Interviewer: The target is the MPN domain of UPF0758 protein CV_3079 from Chromobacterium violaceum: ALSSPQQVRDYLRLSIGRREVETFVVIFLSAQNRLIEVEEVFKGTLTETRVYPREVLRRALRHNAAALIIAHNHPSGVSEPSSADRVLTDTLKRALELVDIRLLDHFVVTGGHAESFAERGWL

The starting nanobody, numbered sequentially along its chain, is: EVQLVESGGGLVQPGGSLRLSCTASGMDISSYFVGWYRQAPGNQRELAATIDSDGDTNYADSVKGRFTISRDKNTVYLQMNSLKPEDTAVYYCHLLDLGVGEPLQGYWGQGTQVTVSS

In silico complex, binder last:
Amino acid sequence: ALSSPQQVRDYLRLSIGRREVETFVVIFLSAQNRLIEVEEVFKGTLTETRVYPREVLRRALRHNAAALIIAHNHPSGVSEPSSADRVLTDTLKRALELVDIRLLDHFVVTGGHAESFAERGWL
Amino acid sequence: EVQLVESGGGLVQPGGSLRLSCTASGMDISSYFVGWYRQAPGNQRELAATIDSDGDTNYADSVKGRFTISRDKNTVYLQMNSLKPEDTAVYYCHLLDLGVGEPLQGYWGQGTQVTVSS
């Protein structure tokens, strides 16, 4: 199971939690789980077809990342993950596993909350 | 051993300004994400502003437009303008370790008190 410090939640709520457009971000981590970089990969309505695993993998390899945390916001203010969020997460997890990159968590973020896939047992 | 030191707090009247500074002993923090947290009496700490290693910044709605976080080499600043009584709090500089493991988890400075009162 993944332990996500409250600071990750704090940062995500501040950076994307109140945005009016869905924004998908990736936190790239080293083998020691140290922060390498944070990138916005997509803006707009999220679907499994708009966040391409190929692009996430390309960026992860470019950063020499060993692990990722992903996150996106729900402008509606409802932090409950959608079925599309779960499909996307599963797809990314499988793709990353093929290249030995761990997907540690996915947060669904609003201004007041950050819901963790890992805490739900979905990762 | 890393120690973060905050300075620049004090008593100021509403509408006034203060500039907080954060430095680290024993380590170069120029490549880290740094956040300013604040904690008012009886409240939980809240993240007010962040600056990443590339200089990108984020602000809580409550301070946006009034506070500016910046970095000059190994020093991180929080310029606080148009201060309100609601900004009264202890302000802490913190290295944002967005990973899930130590070594930086739990490194907090002692904080610097900001009091805004008439």
């Amino acid at each position: 199971a993944l332990s996500s410090p409250q600071q990750v939640r704090d940062y995500l709520r501040l950076s994307i939690g109140r945005r009016e457009v869905e924004t998908f971000v990736v936190i790239f981590l080293s083998a020691q789980n140290r922060l390498i970089e944070v990138e916005e990969v997509f803006k707009g309505t999220l679907t499994e077809t708009r966040v391409y695993p190929r692009e996430v993998l390309r960026r992860a390899l470019r950063h020499n990342a060993a692990a990722l945390i992903i996150a996106h916001n729900h402008p509606s203010g409802v932090s409950e993950p959608s079925s599309a969020d779960r499909v996307l997460t599963d797809t990314l997890k499988r793709a990353l596993e093929l290249v030995d990159i761990r997907l540690l968590d996915h947060f669904v973020v609003t201004g007041g909350h950050a819901e963790s896939f890992a805490e739900r047992g979905w990762l | 051993e890393v120690q973060l030191v905050e300075s620049g707090g004090g008593l100021v009247q509403p509408g006034g300004s203060l500039r907080l500074s954060c430095t680290a002993s024993g380590m170069d923090i120029s490549s880290y994400f740094v956040g300013w947290y604040r904690q008012a009496p009886g409240n939980q700490r809240e993240l007010a502003a962040t600056i990443d290693s590339d200089g990108d910044t984020n602000y809580a709605d409550s301070v946006k437009g009034r506070f500016t976080i910046s970095r000059d080499k190994n020093t991180v600043y929080l310029q606080m303008n148009s201060l309100k009584p609601e900004d009264t709090a202890v302000y802490y500089c913190h290295l944002l370790d967005l990973g899930v493991g130590e070594p930086l988890q739990g490194y907090w400075g002692q904080g610097t008190q900001v009091t805004v009162s008439s």

Designer: Every structure and effect here is predicted, and none is measured.

Interviewer: What's your best estimate of whether D52->I + E102->S strengthens, weakens or preserves binding?

Designer: Strengthens, by this estimate, so this becomes the parent. Neither old residue has a steady contact. In CDR2, I52 now grazes target Y11, S15, L35 and V38, while S102 in CDR3 stays free. The pose shifts, and binder G35 and L47 gain contacts with target Y11. Isoleucine plausibly suits that largely hydrophobic patch better than aspartate, but neither mutation is isolated.

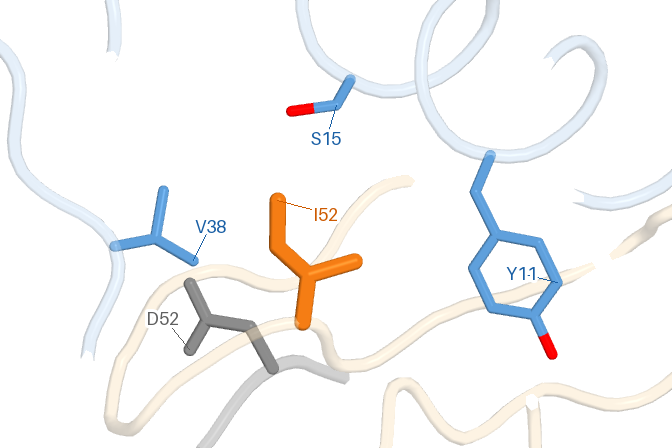
D52->I near target Y11, S15 and V38, with the old binder laid onto the new pose, old side chain gray, new orange and target blue. In every panel, a dashed line is a polar contact in that particular model; a bond that most other predictions lack is treated as absent in the text.

Interviewer: After Y32->V + Y59->I + L96->P + V100->A, does the binder bind more or less avidly?

Designer: Much less avidly, the model suggests, and no reliable pose emerges. In the parent, L96 in CDR3 lies against target Q7, V8 and Y11. Proline could disrupt that fit and the backbone, though any of the four mutations may contribute.

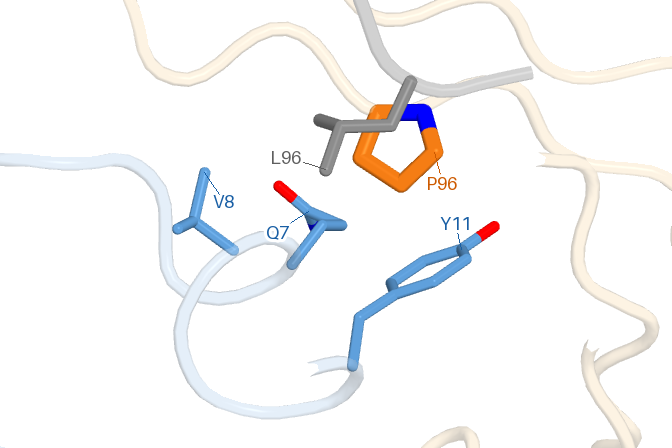
L96->P laid onto the parent's pose, with target Q7, V8 and Y11.

Interviewer: What's the verdict on D56->S?

Designer: Very unfavourable in prediction, with no convincing placement on the target. D56 in CDR2 only brushes target S15, so its contacts don't explain the loss.

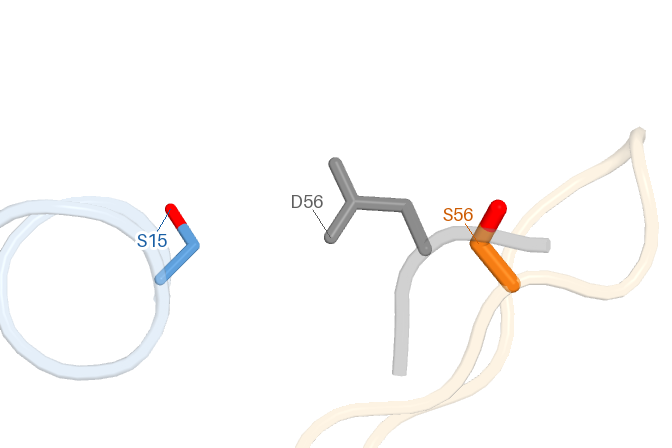
D56->S beside target S15.

Interviewer: Would you estimate that D97->Q + V100->G strengthens, weakens or preserves binding?

Designer: Strengthens, by this estimate, and both carry forward. These CDR3 mutations give up a salt bridge to target R34 and packing on target L104, leaving G100 lightly touching target N33. Binder L98, however, gains packing on target I27. A more flexible loop may let that leucine settle in.

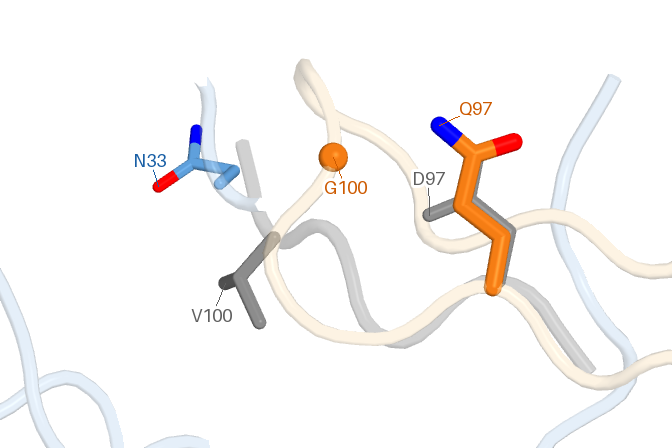
V100->G + D97->Q near target N33, with the old binder laid onto the new pose.

Interviewer: With G55->D, is binding more or less avid?

Designer: More avid, the model suggests, making this the parent. Neither residue at this CDR2 position touches the target steadily, so contacts offer no explanation.

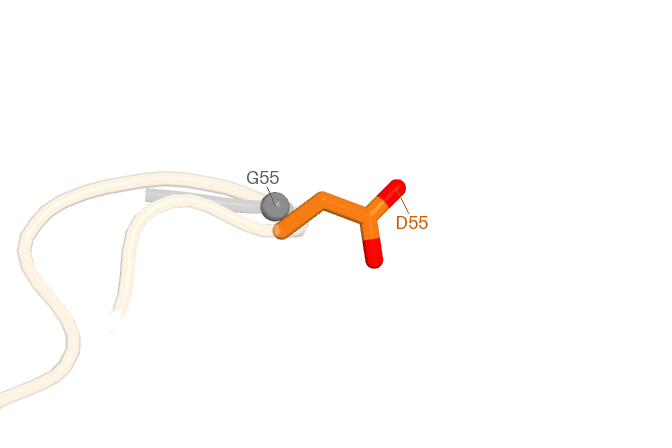
G55->D, with no target residue close enough to draw.

Interviewer: And the verdict on L96->A + G99->L + S102->N + Q105->E?

Designer: Unfavourable, with much weaker predicted binding. All four are in CDR3. A96 keeps target Y11 but loses Q7 and V8. L99 rests on target N33 but lacks glycine's light contacts with target I69 and L104, and positions 102 and 105 lose their faint contacts. Reduced packing at 96 is one plausible cause.

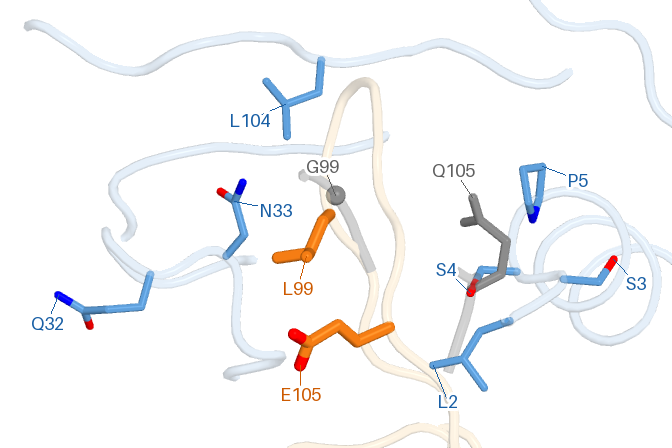
G99->L + Q105->E, with target residues including S3, P5, N33 and L104.

Interviewer: What's your estimate for S53->G + L96->F: stronger, weaker or preserved?

Designer: Much weaker, by this estimate. G53 in CDR2 loses serine's packing on target V38, and F96 keeps target Q7 and V8 but loses Y11. The backbone hydrogen bond between binder S31 and target L35 also goes. The ring may fit poorly, though the glycine could share the blame.

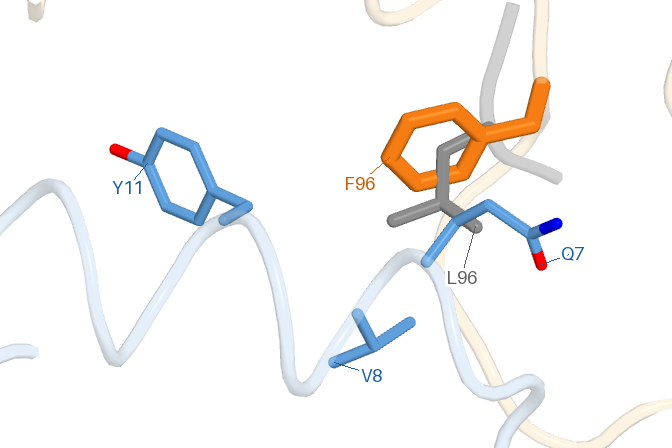
L96->F beside target Q7, V8 and Y11.

Interviewer: After F33->Y + S102->I, does it bind more or less avidly?

Designer: Far less avidly in the model, with no dependable pose. F33 in CDR1 nestles among target Y11, I27, L35 and V38, whereas S102 only skims target S3. I suspect the added hydroxyl suits that hydrophobic patch badly, but the pair isn't separated.

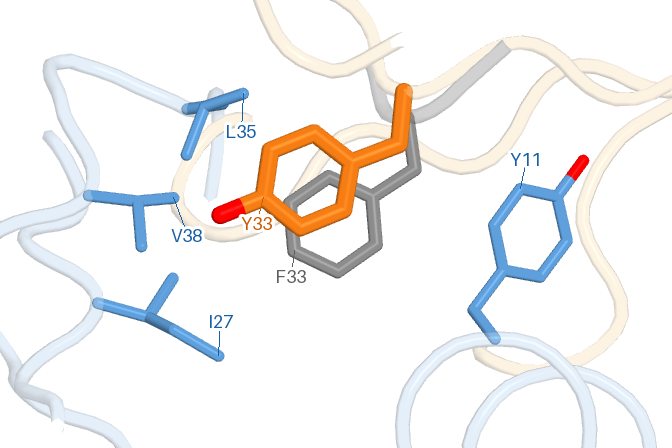
F33->Y laid onto the parent's pose, with target Y11, I27, L35 and V38.

Interviewer: What's the verdict on N58->S?

Designer: Neutral. Predicted binding is about unchanged, and the parent stays. This CDR2 position keeps its packing on target L14 but loses its packing and hydrogen bond with target S15, which therefore look dispensable.

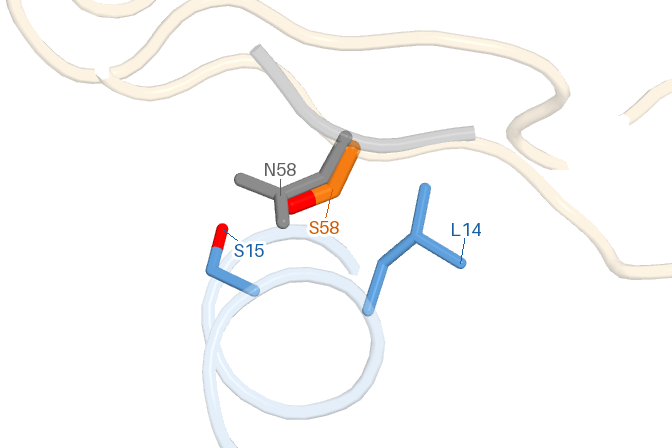
N58->S beside target L14 and S15.

Interviewer: Do you expect V34->S + L96->I to strengthen, weaken or preserve binding?

Designer: Weaken it greatly, by this estimate. Position 34 in CDR1 grazes target Y11 either way. I96 keeps Y11 but loses target Q7 and V8, and binder S31 loses its backbone bond. Leucine's shape may matter, although every replacement at 96 comes with other mutations.

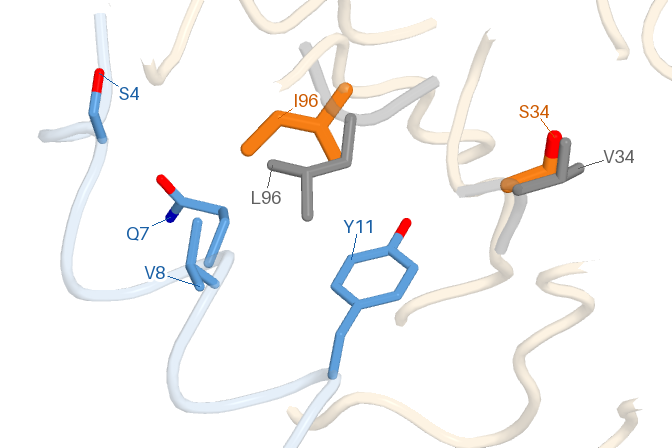
L96->I + V34->S, with target S4, Q7, V8 and Y11.

Interviewer: Does Y59->G + G99->K make binding more or less avid?

Designer: Much less avid, the prediction says. G59 in CDR2 loses a light contact with target R18, and K99 only brushes target N33, losing I69 and L104. Binder S31 again loses its backbone bond. There may be little room at 99, though removing the tyrosine could also unsettle the binder.

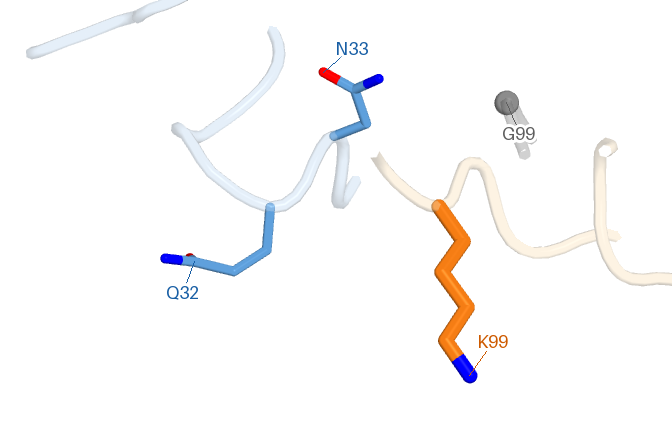
G99->K near target Q32 and N33, with the old binder laid onto the new pose.

Interviewer: What's the verdict on F33->V?

Designer: Strongly unfavourable for predicted binding. Valine retains target Y11 but loses I27, L35 and V38. Binder I52 picks up some of that packing, yet the backbone bonds from binder S31 and G35 disappear. The patch appears to need phenylalanine's reach as well as its hydrophobicity.

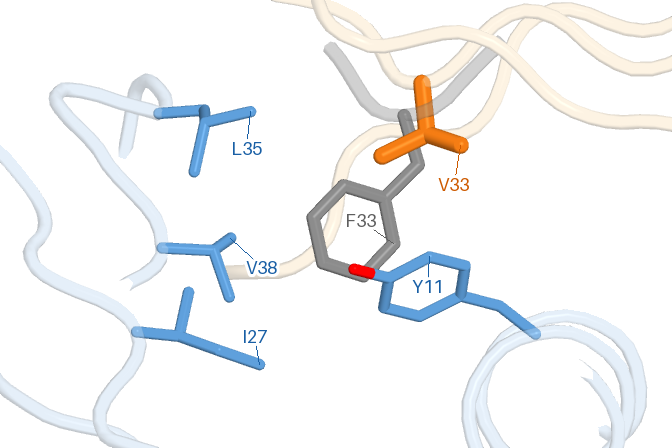
F33->V with target Y11, I27, L35 and V38.

Interviewer: By your estimate, does G99->D strengthen, weaken or preserve binding?

Designer: Weakens it sharply, by this estimate. Aspartate gains a hydrogen bond and packing with target N33, but binder L98 loses target I69, and binder S31 loses its contacts with target R34 and L35. Given the leucine and lysine designs too, I infer that this loop fits best without a side chain at 99.

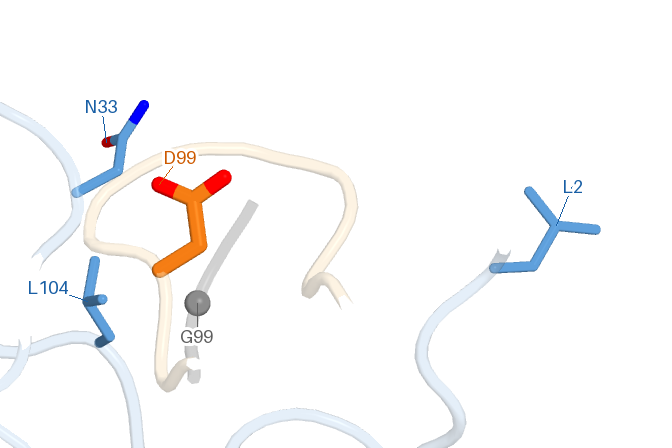
G99->D near target L2, N33 and L104.

Interviewer: After S31->D, is binding more or less avid?

Designer: Apparently neither; predicted binding looks unchanged, so the parent stays. In CDR1, D31 keeps the packing on target R34 and the backbone bond to target L35, and adds a salt bridge to R34. That gain may be offset by the cost of shedding water, or by binder S53 losing its packing on target V38.

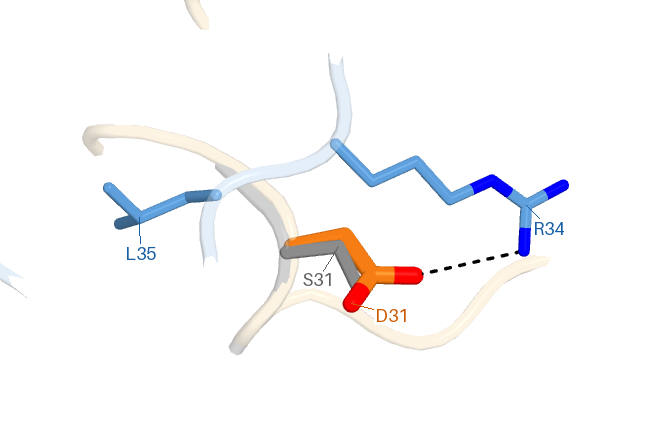
S31->D beside target R34 and L35.

Interviewer: And the verdict on S31->D + N58->L?

Designer: Very unfavourable in prediction, without a trustworthy pose. Since D31 alone is neutral, the evidence points to L58, at least in this pairing. Asparagine and serine both work against target L14, so leucine may be too bulky or nonpolar there.

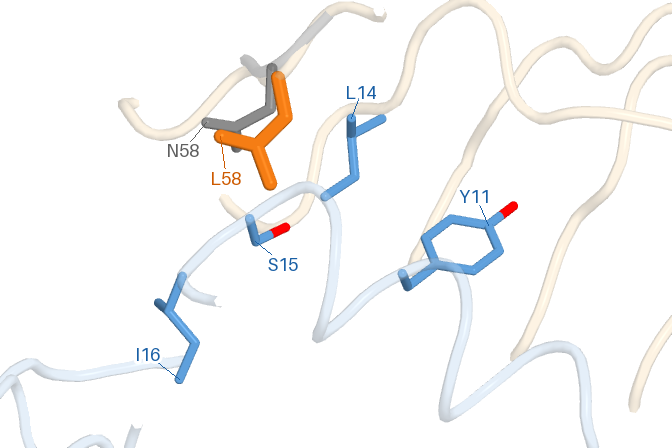
N58->L laid onto the parent's pose, with target Y11, L14, S15 and I16.

Interviewer: What's your best estimate for S31->Y + N58->S + G101->Y + L104->T?

Designer: Binding strengthens, by this estimate, and all four carry forward. Y31 keeps serine's contacts and adds a hydrogen bond to target R34, while S58 retains only target L14. In CDR3, Y101 has no steady contact, but T104 packs on target V8 and makes a backbone hydrogen bond to target S3, where leucine had no steady partner. S58 alone is neutral, so the gain probably involves the others, though I can't say which.

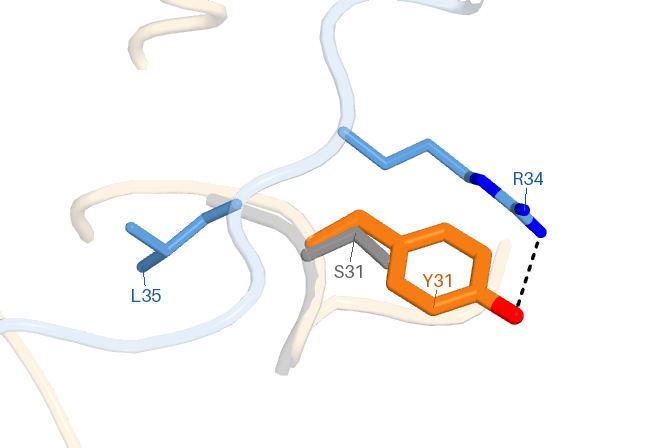
S31->Y beside target R34 and L35.

Interviewer: Which design is best overall?

Designer: That last one, which has a confidently modelled interface and far better predicted binding than the start: EVQLVESGGGLVQPGGSLRLSCTASGMDISYYFVGWYRQAPGNQRELAATIISDDDTSYADSVKGRFTISRDKNTVYLQMNSLKPEDTAVYYCHLLQLGGYSPTQGYWGQGTQVTVSS

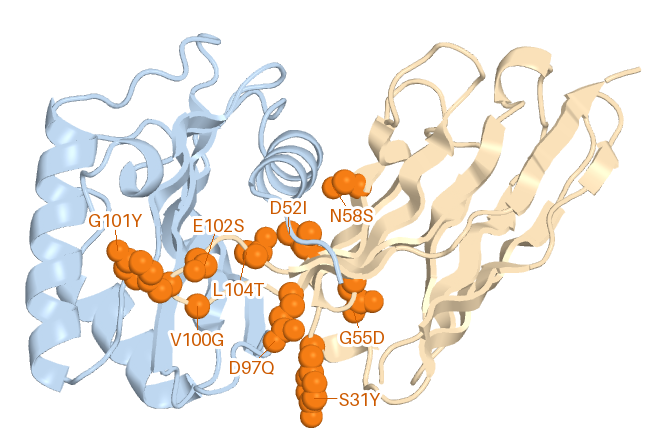
The final complex, with target pale blue, binder pale orange and side chains that differ from the start as orange spheres.

Interviewer: What does this target want from a binder?

Designer: The predictions favour hydrophobic coverage around target Y11 and the neighbouring strands. Binder F33 spans target Y11, I27, L35 and V38, binder L96 covers target Q7, V8 and Y11, and binder L98 reaches target I27, L29 and I69. Framework residues join in, with binder Y37 and L47 on target D10 and Y11, and binder D61 pairing with target R18.

Position 31 accepts serine, aspartate or tyrosine, each keeping the backbone bond to target L35 that several weaker designs lose. The predictions also favour glycine at 99, a small polar residue at 58, and aspartate at 55 and 56, though contacts don't explain those last two. They argue against shrinking F33 and, less cleanly, against giving it a hydroxyl or replacing L96. Avoid chasing an extra hydrogen bond or salt bridge at the expense of the surrounding fit.